The target is a bacterial PIN domain-containing protein: MRLLIDTHALIWAVEAPERLGETAAEAIRTPSNMLLLGAGSIWELAIKTSLKKLSLSIPYRSWIEQAMEALGATLLPITVDHADVQAGLPWHHRDPFDRLLAAQAKVEHLPLISADLVFDLYGVTRIG

The starting antibody Fv has heavy (H:) and light (L:) chains, each numbered sequentially: VH: EVTLKESGPALVKPTQTLTLTCTFSGFLLNERLMAAGWIRQPPGKALEWLANIWYRGRKYYNPSLKNRLTISKDTSKNQVVLTMTNMDPVDTATYYCARVSFSRIYVWGQGTMVTVSS VL: DIQMTQSPSSLSASVGDRVTITCLASEDIENVLAWYQQKPGKAPKLLIYAADRLQSGVPSRFSGSGSGTDYTLTISSLQPEDFATYYCQQGLDNTYTFGGGTKVEIK

Computed backbone of the complex, before any changes:
């Protein structure tokens, strides 16, 4: 199954897997699931690290590369369709990164691994 | 709880190839977030990192020793294997297997002493 | 290759003393530094990672500090079980280098 992972679930999977809900943890552990990391999550990590709003256990460049290797995650790039759908979303989130994830999940028909219940409001299938 | 146990020969002759096996209990090597490594310590001397292997098989080696080292895993036996070629008496050490995370070693095996002599 | 210079190589201290151990990296390691405790005949044990983060189950008398090239392990009040050898380790760029170790002895 192809699954999109949100930024916080990614951090928890690598740094503190005990903080994941059991359904999210099971989805991540299962080797037959294909984990997708949105390009917006990489951008979000870089911005939050530079603003000192997020502290990772190693520098973010190495952290991202090792996290993708550790999880076997592949990159989901941002397309025009993703951006267009995002522009039309209801404003349940104010955070542009969360809105992009919701748009990507809708366009690509991907369940989203996330503990954020607000994603349910977009009609996205949420694991978390 | 996760445990690690090293196994292999206690004595190796110079020029021979050393093969060490680490058997894991309490988790599976085919699960995500799995990374393992090997460290050695000559008697009375400092620790020296040898190699790491990640869940998808990506490998990192100590640059000083990379031409002599091979790390691999056998997920069916839940084992990680280290091979070191052309052994020399200076390679006499306690060899530890370990669970590693980003840039740190957080679970160590008990270690196995390997003596290299004629 | 990043070199780690650890000092002192040994020290003597009494129970209750404040102990500091330093590591100097040959280049900026961006806080990618761990500290280990090793007792004779035993495997090392992780104390501190990311320069200042305490590993789960490690007593709070252990702390780490520093940045750039200069790092310090502090034991605020030395206990009988703390007499051991301590190692620093850098992990930048997916390779590890250890310091030479610091033996902390009773006296």
């Amino acid at each position: 199954m192809r699954l999109l992972i949100d930024t916080h679930a990614l951090i928890w999977a690598v740094e503190a897997p005990e903080r994941l809900g059991e359904t999210a943890a099971e989805a991540i552990r299962t080797p037959s699931n294909m984990l997708l990391l949105g390009a917006g999550s990489i951008w979000e990590l870089a911005i939050k690290t530079s603003l000192k709003k997020l502290s990772l256990s190693i520098p973010y460049r190495s952290w991202i590369e090792q996290a993708m290797e550790a999880l076997g995650a592949t990159l989901l790039p941002i397309t025009v369709d993703h951006a267009d759908v995002q522009a039309g979303l209801p404003w349940h989130h104010r955070d542009p990164f969360d809105r992009l994830l919701a748009a990507q999940a809708k366009v690509e028909h991907l369940p989203l691994i996330s503990a954020d219940l607000v994603f349910d409001l977009y009609g996205v299938t949420r694991i978390g | 709880e996760v445990t690690l146990k090293e196994s292999g020969p206690a004595l190796v002759k110079p020029t021979q190839t050393l093969t060490l096996t680490c058997t894991f209990s309490g988790f599976l090597l085919n699960e995500r977030l799995m990374a393992a490594g090997w460290i050695r310590q000559p008697p009375g001397k400092a620790l020296e990192w040898l190699a790491n292997i990640w869940y998808r098989g990506r490998k990192y080696y100590n640059p000083s020793l990379k031409n002599r080292l091979t790390i691999s895993k056998d997920t069916s036996k839940n084992q990680v294997v280290l091979t070191m070629t052309n052994m020399d008496p200076v390679d006499t050490a306690t060899y530890y297997c370990a669970r590693v995370s980003f840039s740190r070693i957080y679970v160590w095996g008990q270690g196995t002493m390997v003596t290299v002599s004629s | 290759d990043i070199q780690m210079t650890q000092s002192p190589s040994s020290l003597s201290a009494s129970v209750g003393d404040r102990v500091t151990i330093t590591c100097l990296a040959s280049e900026d390691i961006e806080n990618v530094l761990a500290w280990y405790q090793q007792k004779p005949g035993k495997a090392p044990k992780l104390l501190i990672y990311a320069a200042d983060r305490l590993q789960s189950g490690v007593p709070s008398r252990f702390s780490g500090s520093g940045s750039g090239t200069d790092y310090t392990l502090t034991i605020s009040s030395l206990q009988p079980e703390d007499f051991a050898t301590y190692y620093c380790q850098q992990g930048l760029d997916n390779t590890y280098t250890f310091g030479g170790g610091t033996k902390v002895e009773i006296k």

All structures and binding effects here are model predictions, so experiments might show something different.

What does H:E31M in CDR-H1 do to the starting design? It is predicted to strengthen binding. The glutamate only grazes target R29, whereas methionine packs against it, suggesting that a flexible nonpolar side chain makes better use of this spot than an opposite charge does. Elsewhere, L:R53 gains a salt bridge to target E15. This candidate becomes the incumbent, the best design so far and the base for further mutations.

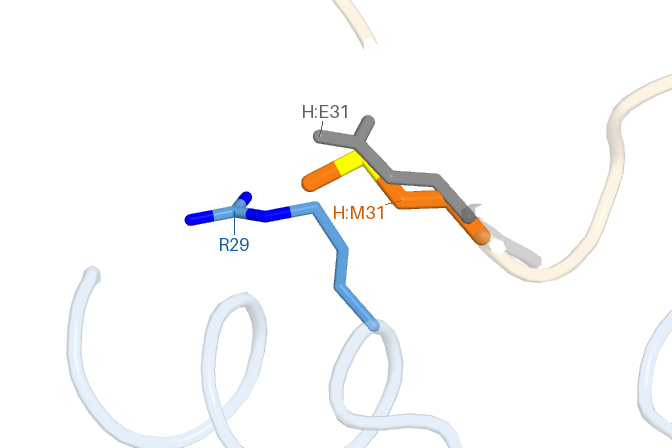
H:E31M beside target R29, with the old side chain gray, the new one orange and the target blue. Dashes in these pictures mark polar contacts in a single prediction; the text counts only contacts that most of the models share.

How does L:A50I in CDR-L2 compare with the incumbent? Predicted affinity is lower. Both side chains rest against target S57, but with isoleucine the binder shifts, H:M31 leaves target R29, and H:L33 loses its backbone hydrogen bond to target A70. The branched side chain may be too bulky for the original fit, and alanine stays.

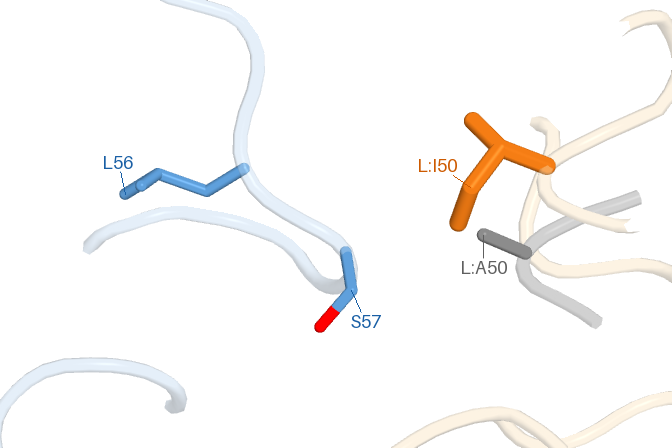
L:A50I with target L56 and S57.

What follows from H:S101G in CDR-H3? The modelled interface improves. Serine has no stable contact with the target, and glycine only brushes target Q66, while the salt bridge from L:R53 to target E15 disappears. These contacts do not explain the gain, though glycine may let the loop settle more easily. The mutation joins H:E31M in the incumbent.

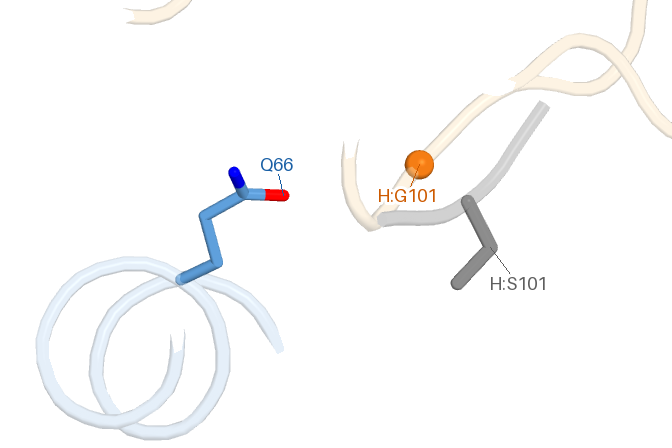
H:S101G with target Q66.

Is L:R53H in CDR-L2 favorable or unfavorable? It is computed to be unfavorable. Arginine hydrogen-bonds to the backbone of target S55 and L56, as well as to the S55 side chain. The shorter histidine keeps a bond to S55 but loses those to the backbone, probably for lack of reach. The binder also moves, and H:R32 loses its bonds to target N33 and L71. The incumbent stands.

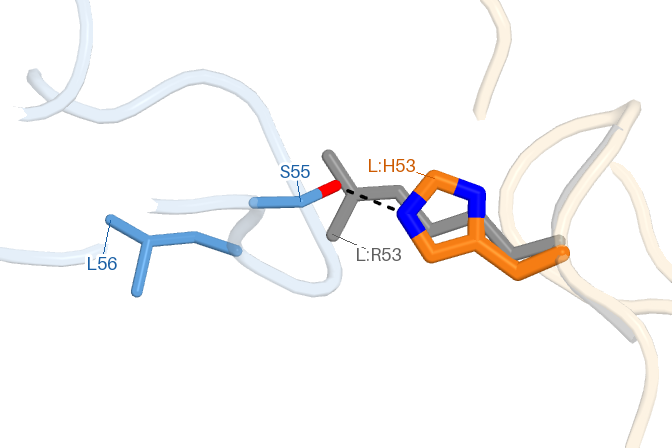
L:R53H near target S55 and L56, with the old binder laid onto the new pose.

What happens with H:R32K/H:F102I? This candidate is predicted to bind far more weakly and is set aside. H:R32 hydrogen-bonds to the backbone of target N33 and L71; in a shifted pose, lysine instead pairs with target E26 and lies near the like charge of R29. Isoleucine still covers target V14, W63, Q66 and A67, but the backbone hydrogen bond from H:F102 to Q66 is gone. Losing arginine's branched hydrogen-bond donor is a plausible cause, although the mutations' effects cannot be separated.

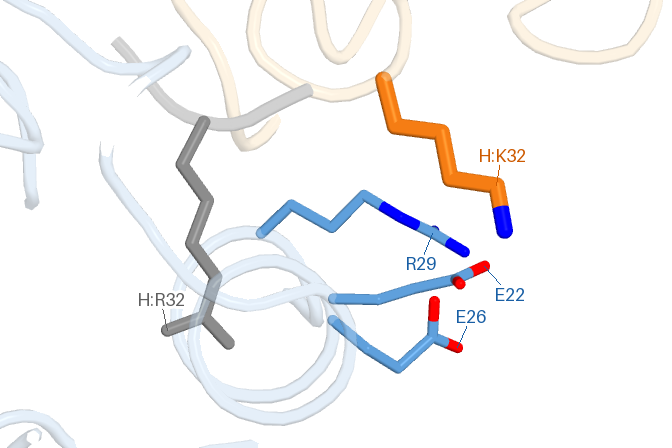
H:R32K near target E22, E26 and R29, with the old binder laid onto the new pose.

What is the effect of L:N31R in CDR-L1? Predicted affinity is essentially unchanged. Neither asparagine nor arginine makes a lasting contact with the target, so the added charge appears to have no partner. The incumbent keeps its asparagine.

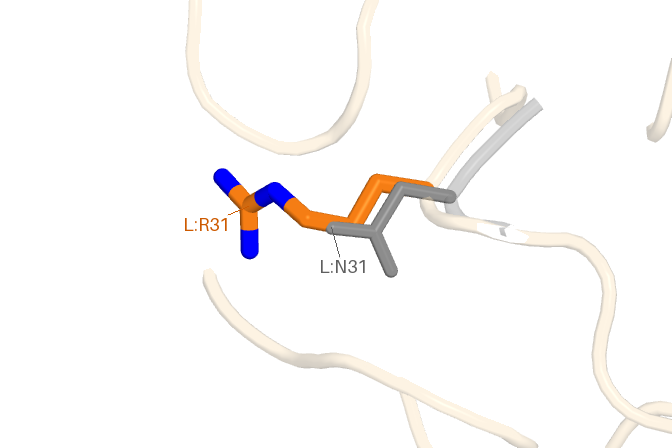
L:N31R, with no target residue close enough to be drawn.

How does H:R58N/H:S103D fare? The modelled interface deteriorates. In CDR-H2, asparagine preserves arginine's packing against target E69 and adds a hydrogen bond. In CDR-H3, aspartate lies against target I58, which serine only skims. However, H:L33 loses its backbone bond to target A70, and H:W54 leaves target Q66 and E69. Placing a charge against nonpolar I58 may be costly, but neither mutation is tested alone. Neither is kept.

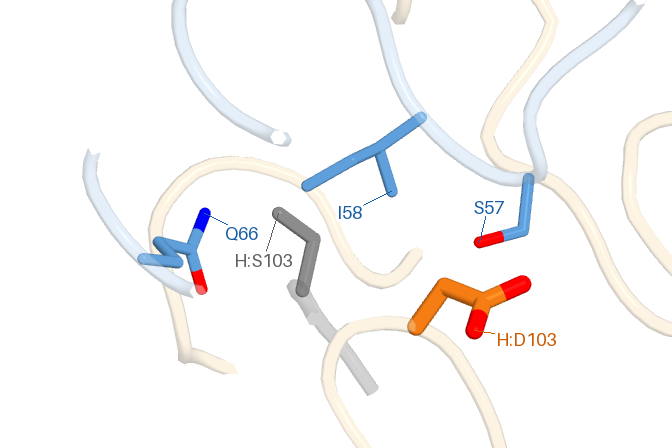
H:S103D with target S57, I58 and Q66.

What does H:N30I/H:W54R do? The candidate is predicted to bind more tightly. In CDR-H1, asparagine hardly reaches target P31, while isoleucine nestles among the nonpolar target residues A13, P17, L20 and A25. In CDR-H2, tryptophan lies across target Q66, E69 and A70, while arginine keeps the Q66 contact and forms salt bridges with E65 and E69 on the same helix. Both new side chains suit their surroundings, so either or both could account for the gain. The pair enters the incumbent.

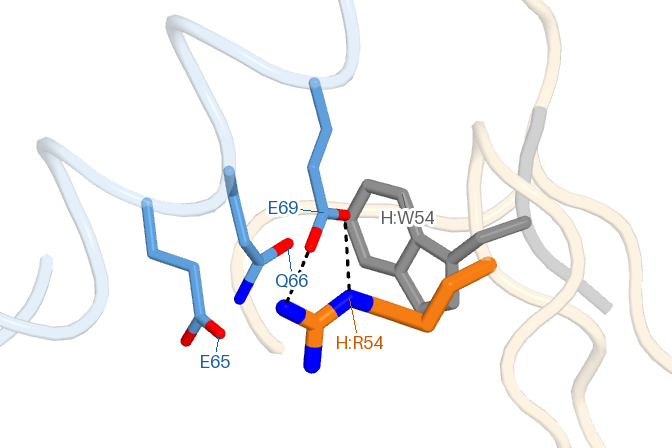
H:W54R near target E65, Q66 and E69, with the old binder laid onto the new pose.

Which way does H:R104Y in CDR-H3 move binding? It is predicted to weaken binding. In the incumbent, arginine forms a salt bridge with target E15 and a hydrogen bond with S57. Tyrosine bonds to the S57 backbone and packs against S57 and I58, but this apparently fails to make up for the lost charge pair. Arginine stays.

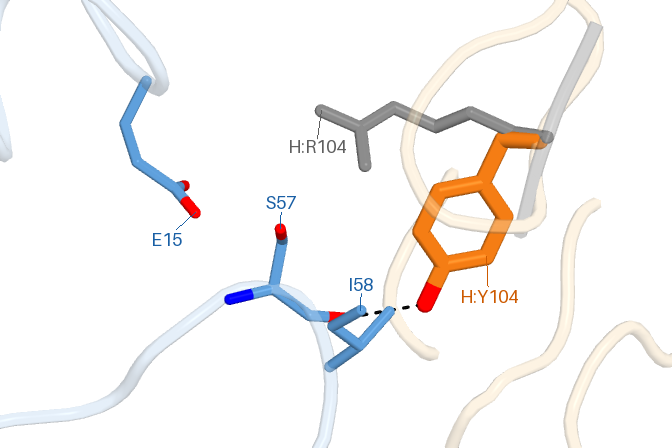
H:R104Y with target E15, S57 and I58.

What happens when H:M31E is made in the present incumbent? Predicted affinity is lower. Methionine now rests on target A70, whereas glutamate finds no steady partner, and neighboring H:I30 loses contact with target A13 and P17. Methionine is thus preferred in both backgrounds despite touching different target residues, perhaps because its packing helps seat the loop. It is retained.

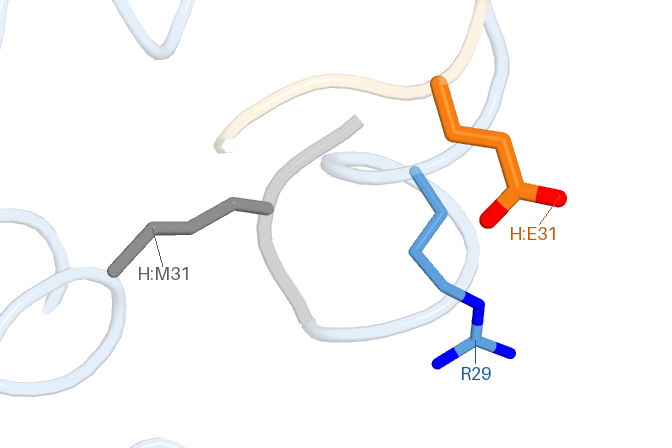
H:M31E near target R29, with the old binder laid onto the new pose.

How does the interface respond to H:R32M/H:R56N? The pair is computed to be strongly unfavorable. H:R32 hydrogen-bonds to the backbone of target I28, T30 and N33, and H:R56 to that of M68 and A73. Methionine keeps only the packing against target R29, while asparagine bonds to E69 instead, and the binder shifts. The result fits a need for long donors that reach backbone carbonyls, though it does not show which mutation costs more. The incumbent is unchanged.

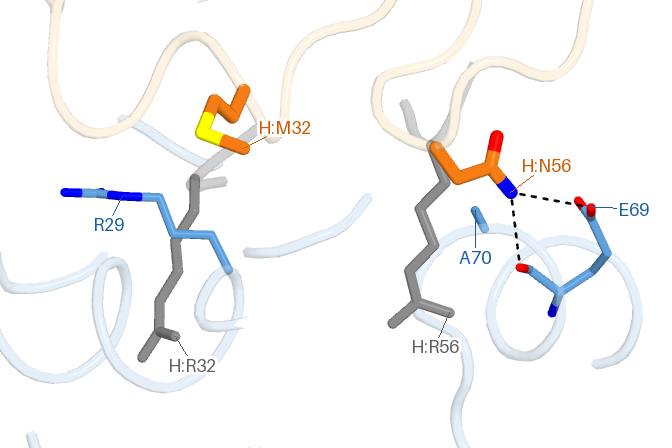
H:R32M/H:R56N near target R29, E69 and A70, with the old binder laid onto the new pose.

What comes of H:Y55H in CDR-H2? The modelled interface deteriorates sharply. Tyrosine packs against target E69 and A70, while histidine makes only glancing contact with A70. The change extends to CDR-H1, where H:I30 leaves target A13 and P17 and H:M31 leaves A70. That wider rearrangement may contribute to the loss, and the candidate is dropped.

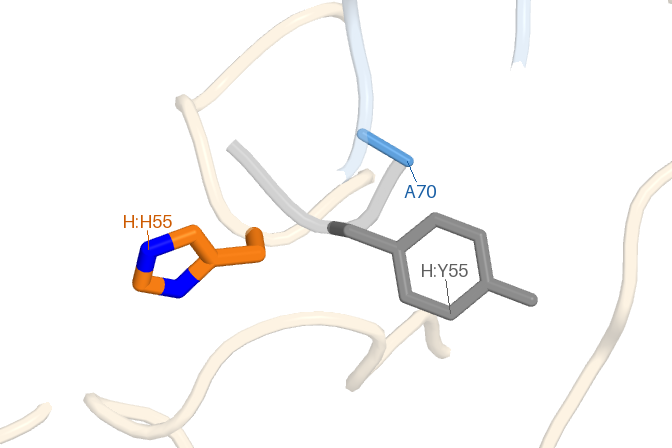
H:Y55H near target A70, with the old binder laid onto the new pose.

Where does H:R54N/L:R53K stand against the incumbent? Its predicted affinity is much lower. Asparagine replaces the salt bridges to target E65 and E69 with a hydrogen bond to E69. Lysine, though still positive, loses the salt bridge to target E15 and the hydrogen bonds to S55 and L56, and the binder changes position. Separate polar anchors are disturbed together, so the loss cannot be assigned to either. Both arginines remain.

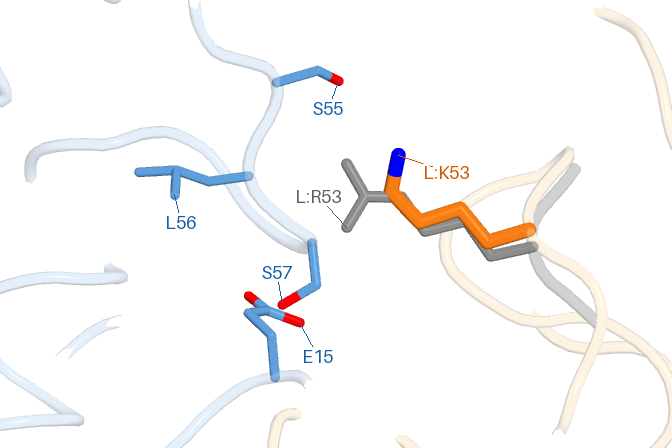
L:R53K with target E15, S55, L56 and S57.

What does H:Y55P do? It is computed to be roughly neutral. Proline keeps tyrosine's contact with target E69 but not with A70, while H:I30 gains packing against target I28 and H:R54 against E69. An aromatic ring therefore seems unnecessary here, and histidine's result may owe more to its polarity or to the disturbed CDR-H1 packing. With no clear gain, the incumbent keeps tyrosine.

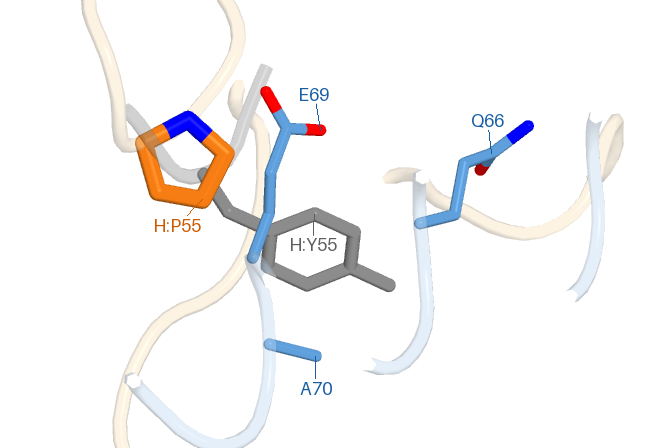
H:Y55P with target Q66, E69 and A70.

How does H:R58K compare? The candidate is predicted to bind about as tightly as the incumbent. Arginine forms a salt bridge with target E65, and lysine has no persistent target contact. That bridge appears dispensable, possibly because H:R54 also engages E65. The mutation is not carried forward.

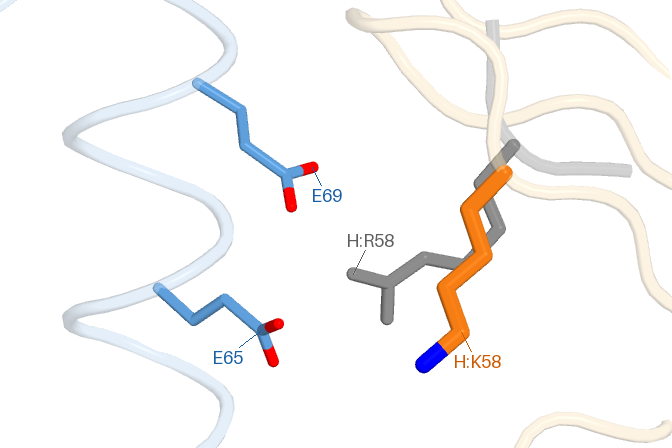
H:R58K with target E65 and E69.

What results from H:F102W in CDR-H3? It is predicted to weaken binding greatly. Tryptophan touches the same target residues as phenylalanine, namely V14, I58, W63, Q66 and A67, but its backbone no longer bonds to Q66. H:R32 and H:L33 also lose their backbone bonds to target A70. The larger ring may fit this site only by displacing nearby parts of the binder, and phenylalanine stays.

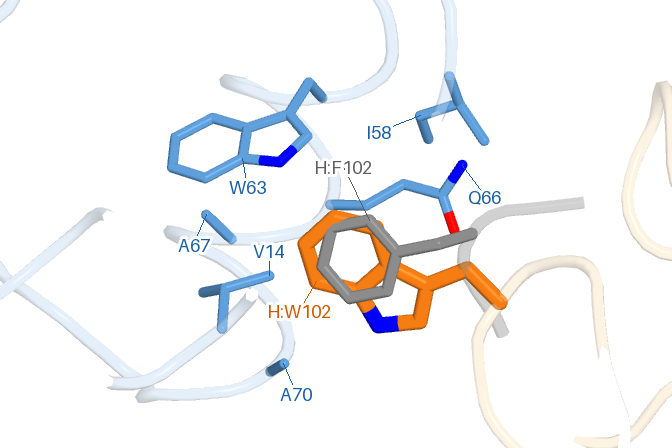
H:F102W with target V14, I58, W63, Q66, A67 and A70.

Is H:R104F favorable or unfavorable? It is computed to be unfavorable, and the incumbent holds. Phenylalanine leans on target I58 but cannot reproduce arginine's salt bridge to E15 or its hydrogen bond to S57. As with tyrosine, aromatic packing seems a poor exchange for a positive charge at this position.

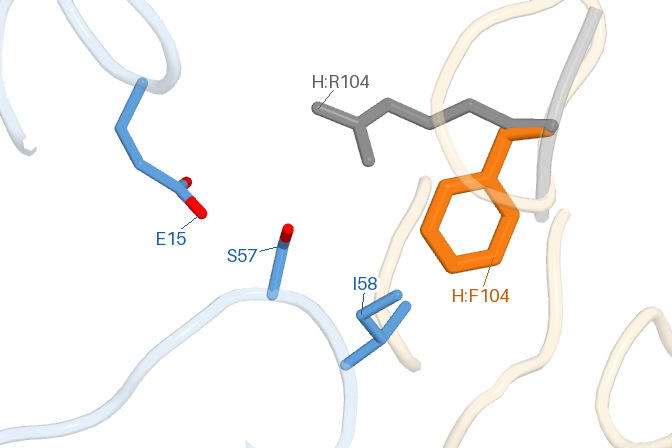
H:R104F with target E15, S57 and I58.

The best design overall carries H:N30I/H:E31M/H:W54R/H:S101G. Its interface is modelled with confidence, and it is predicted to bind far more tightly than the start. Its sequence is: VH: EVTLKESGPALVKPTQTLTLTCTFSGFLLIMRLMAAGWIRQPPGKALEWLANIRYRGRKYYNPSLKNRLTISKDTSKNQVVLTMTNMDPVDTATYYCARVGFSRIYVWGQGTMVTVSS VL: DIQMTQSPSSLSASVGDRVTITCLASEDIENVLAWYQQKPGKAPKLLIYAADRLQSGVPSRFSGSGSGTDYTLTISSLQPEDFATYYCQQGLDNTYTFGGGTKVEIK

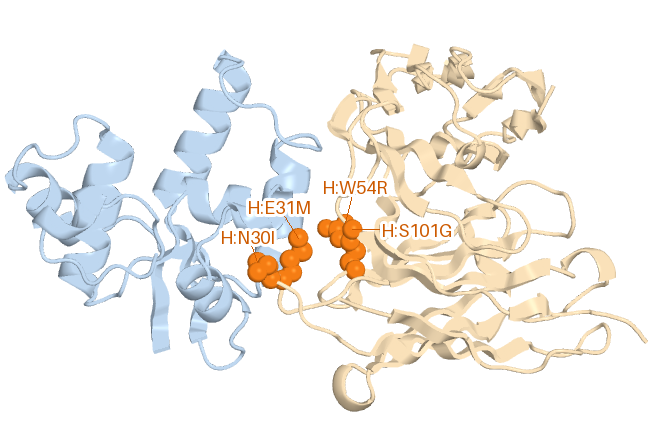
The whole final complex, with the target pale blue, the binder pale orange and the side chains that differ from the start as orange spheres.

Against this target, the predictions favor well-fitted nonpolar side chains flanked by arginines. H:F102 suits the patch formed by target V14, I58, W63 and A67, H:I30 covers the patch around A13 and P17, and H:M31 rests on A70, where the CDR-H1 backbone also forms hydrogen bonds. Small residues are preferred at H:G101 and L:A50.

The favored arginines reach acidic side chains or backbone carbonyls. H:R54 pairs with target E65 and E69, H:R104 with E15, and L:R53 with E15 and the S55–L56 backbone. H:R32 bonds to the target backbone at I28, T30 and N33, and H:R56 at M68 and A73. Support for H:I30, H:R32, H:R54 and H:R56 comes only from paired mutations, so their individual roles are less certain.

The predictions tolerate L:N31R, H:R58K and H:Y55P. They argue against tryptophan in place of H:F102, isoleucine for L:A50, glutamate for H:M31, histidine for H:Y55 or L:R53, and aromatic rings for H:R104. Above all, they favor side chains that suit their own site while leaving the CDR-H1 contacts in place.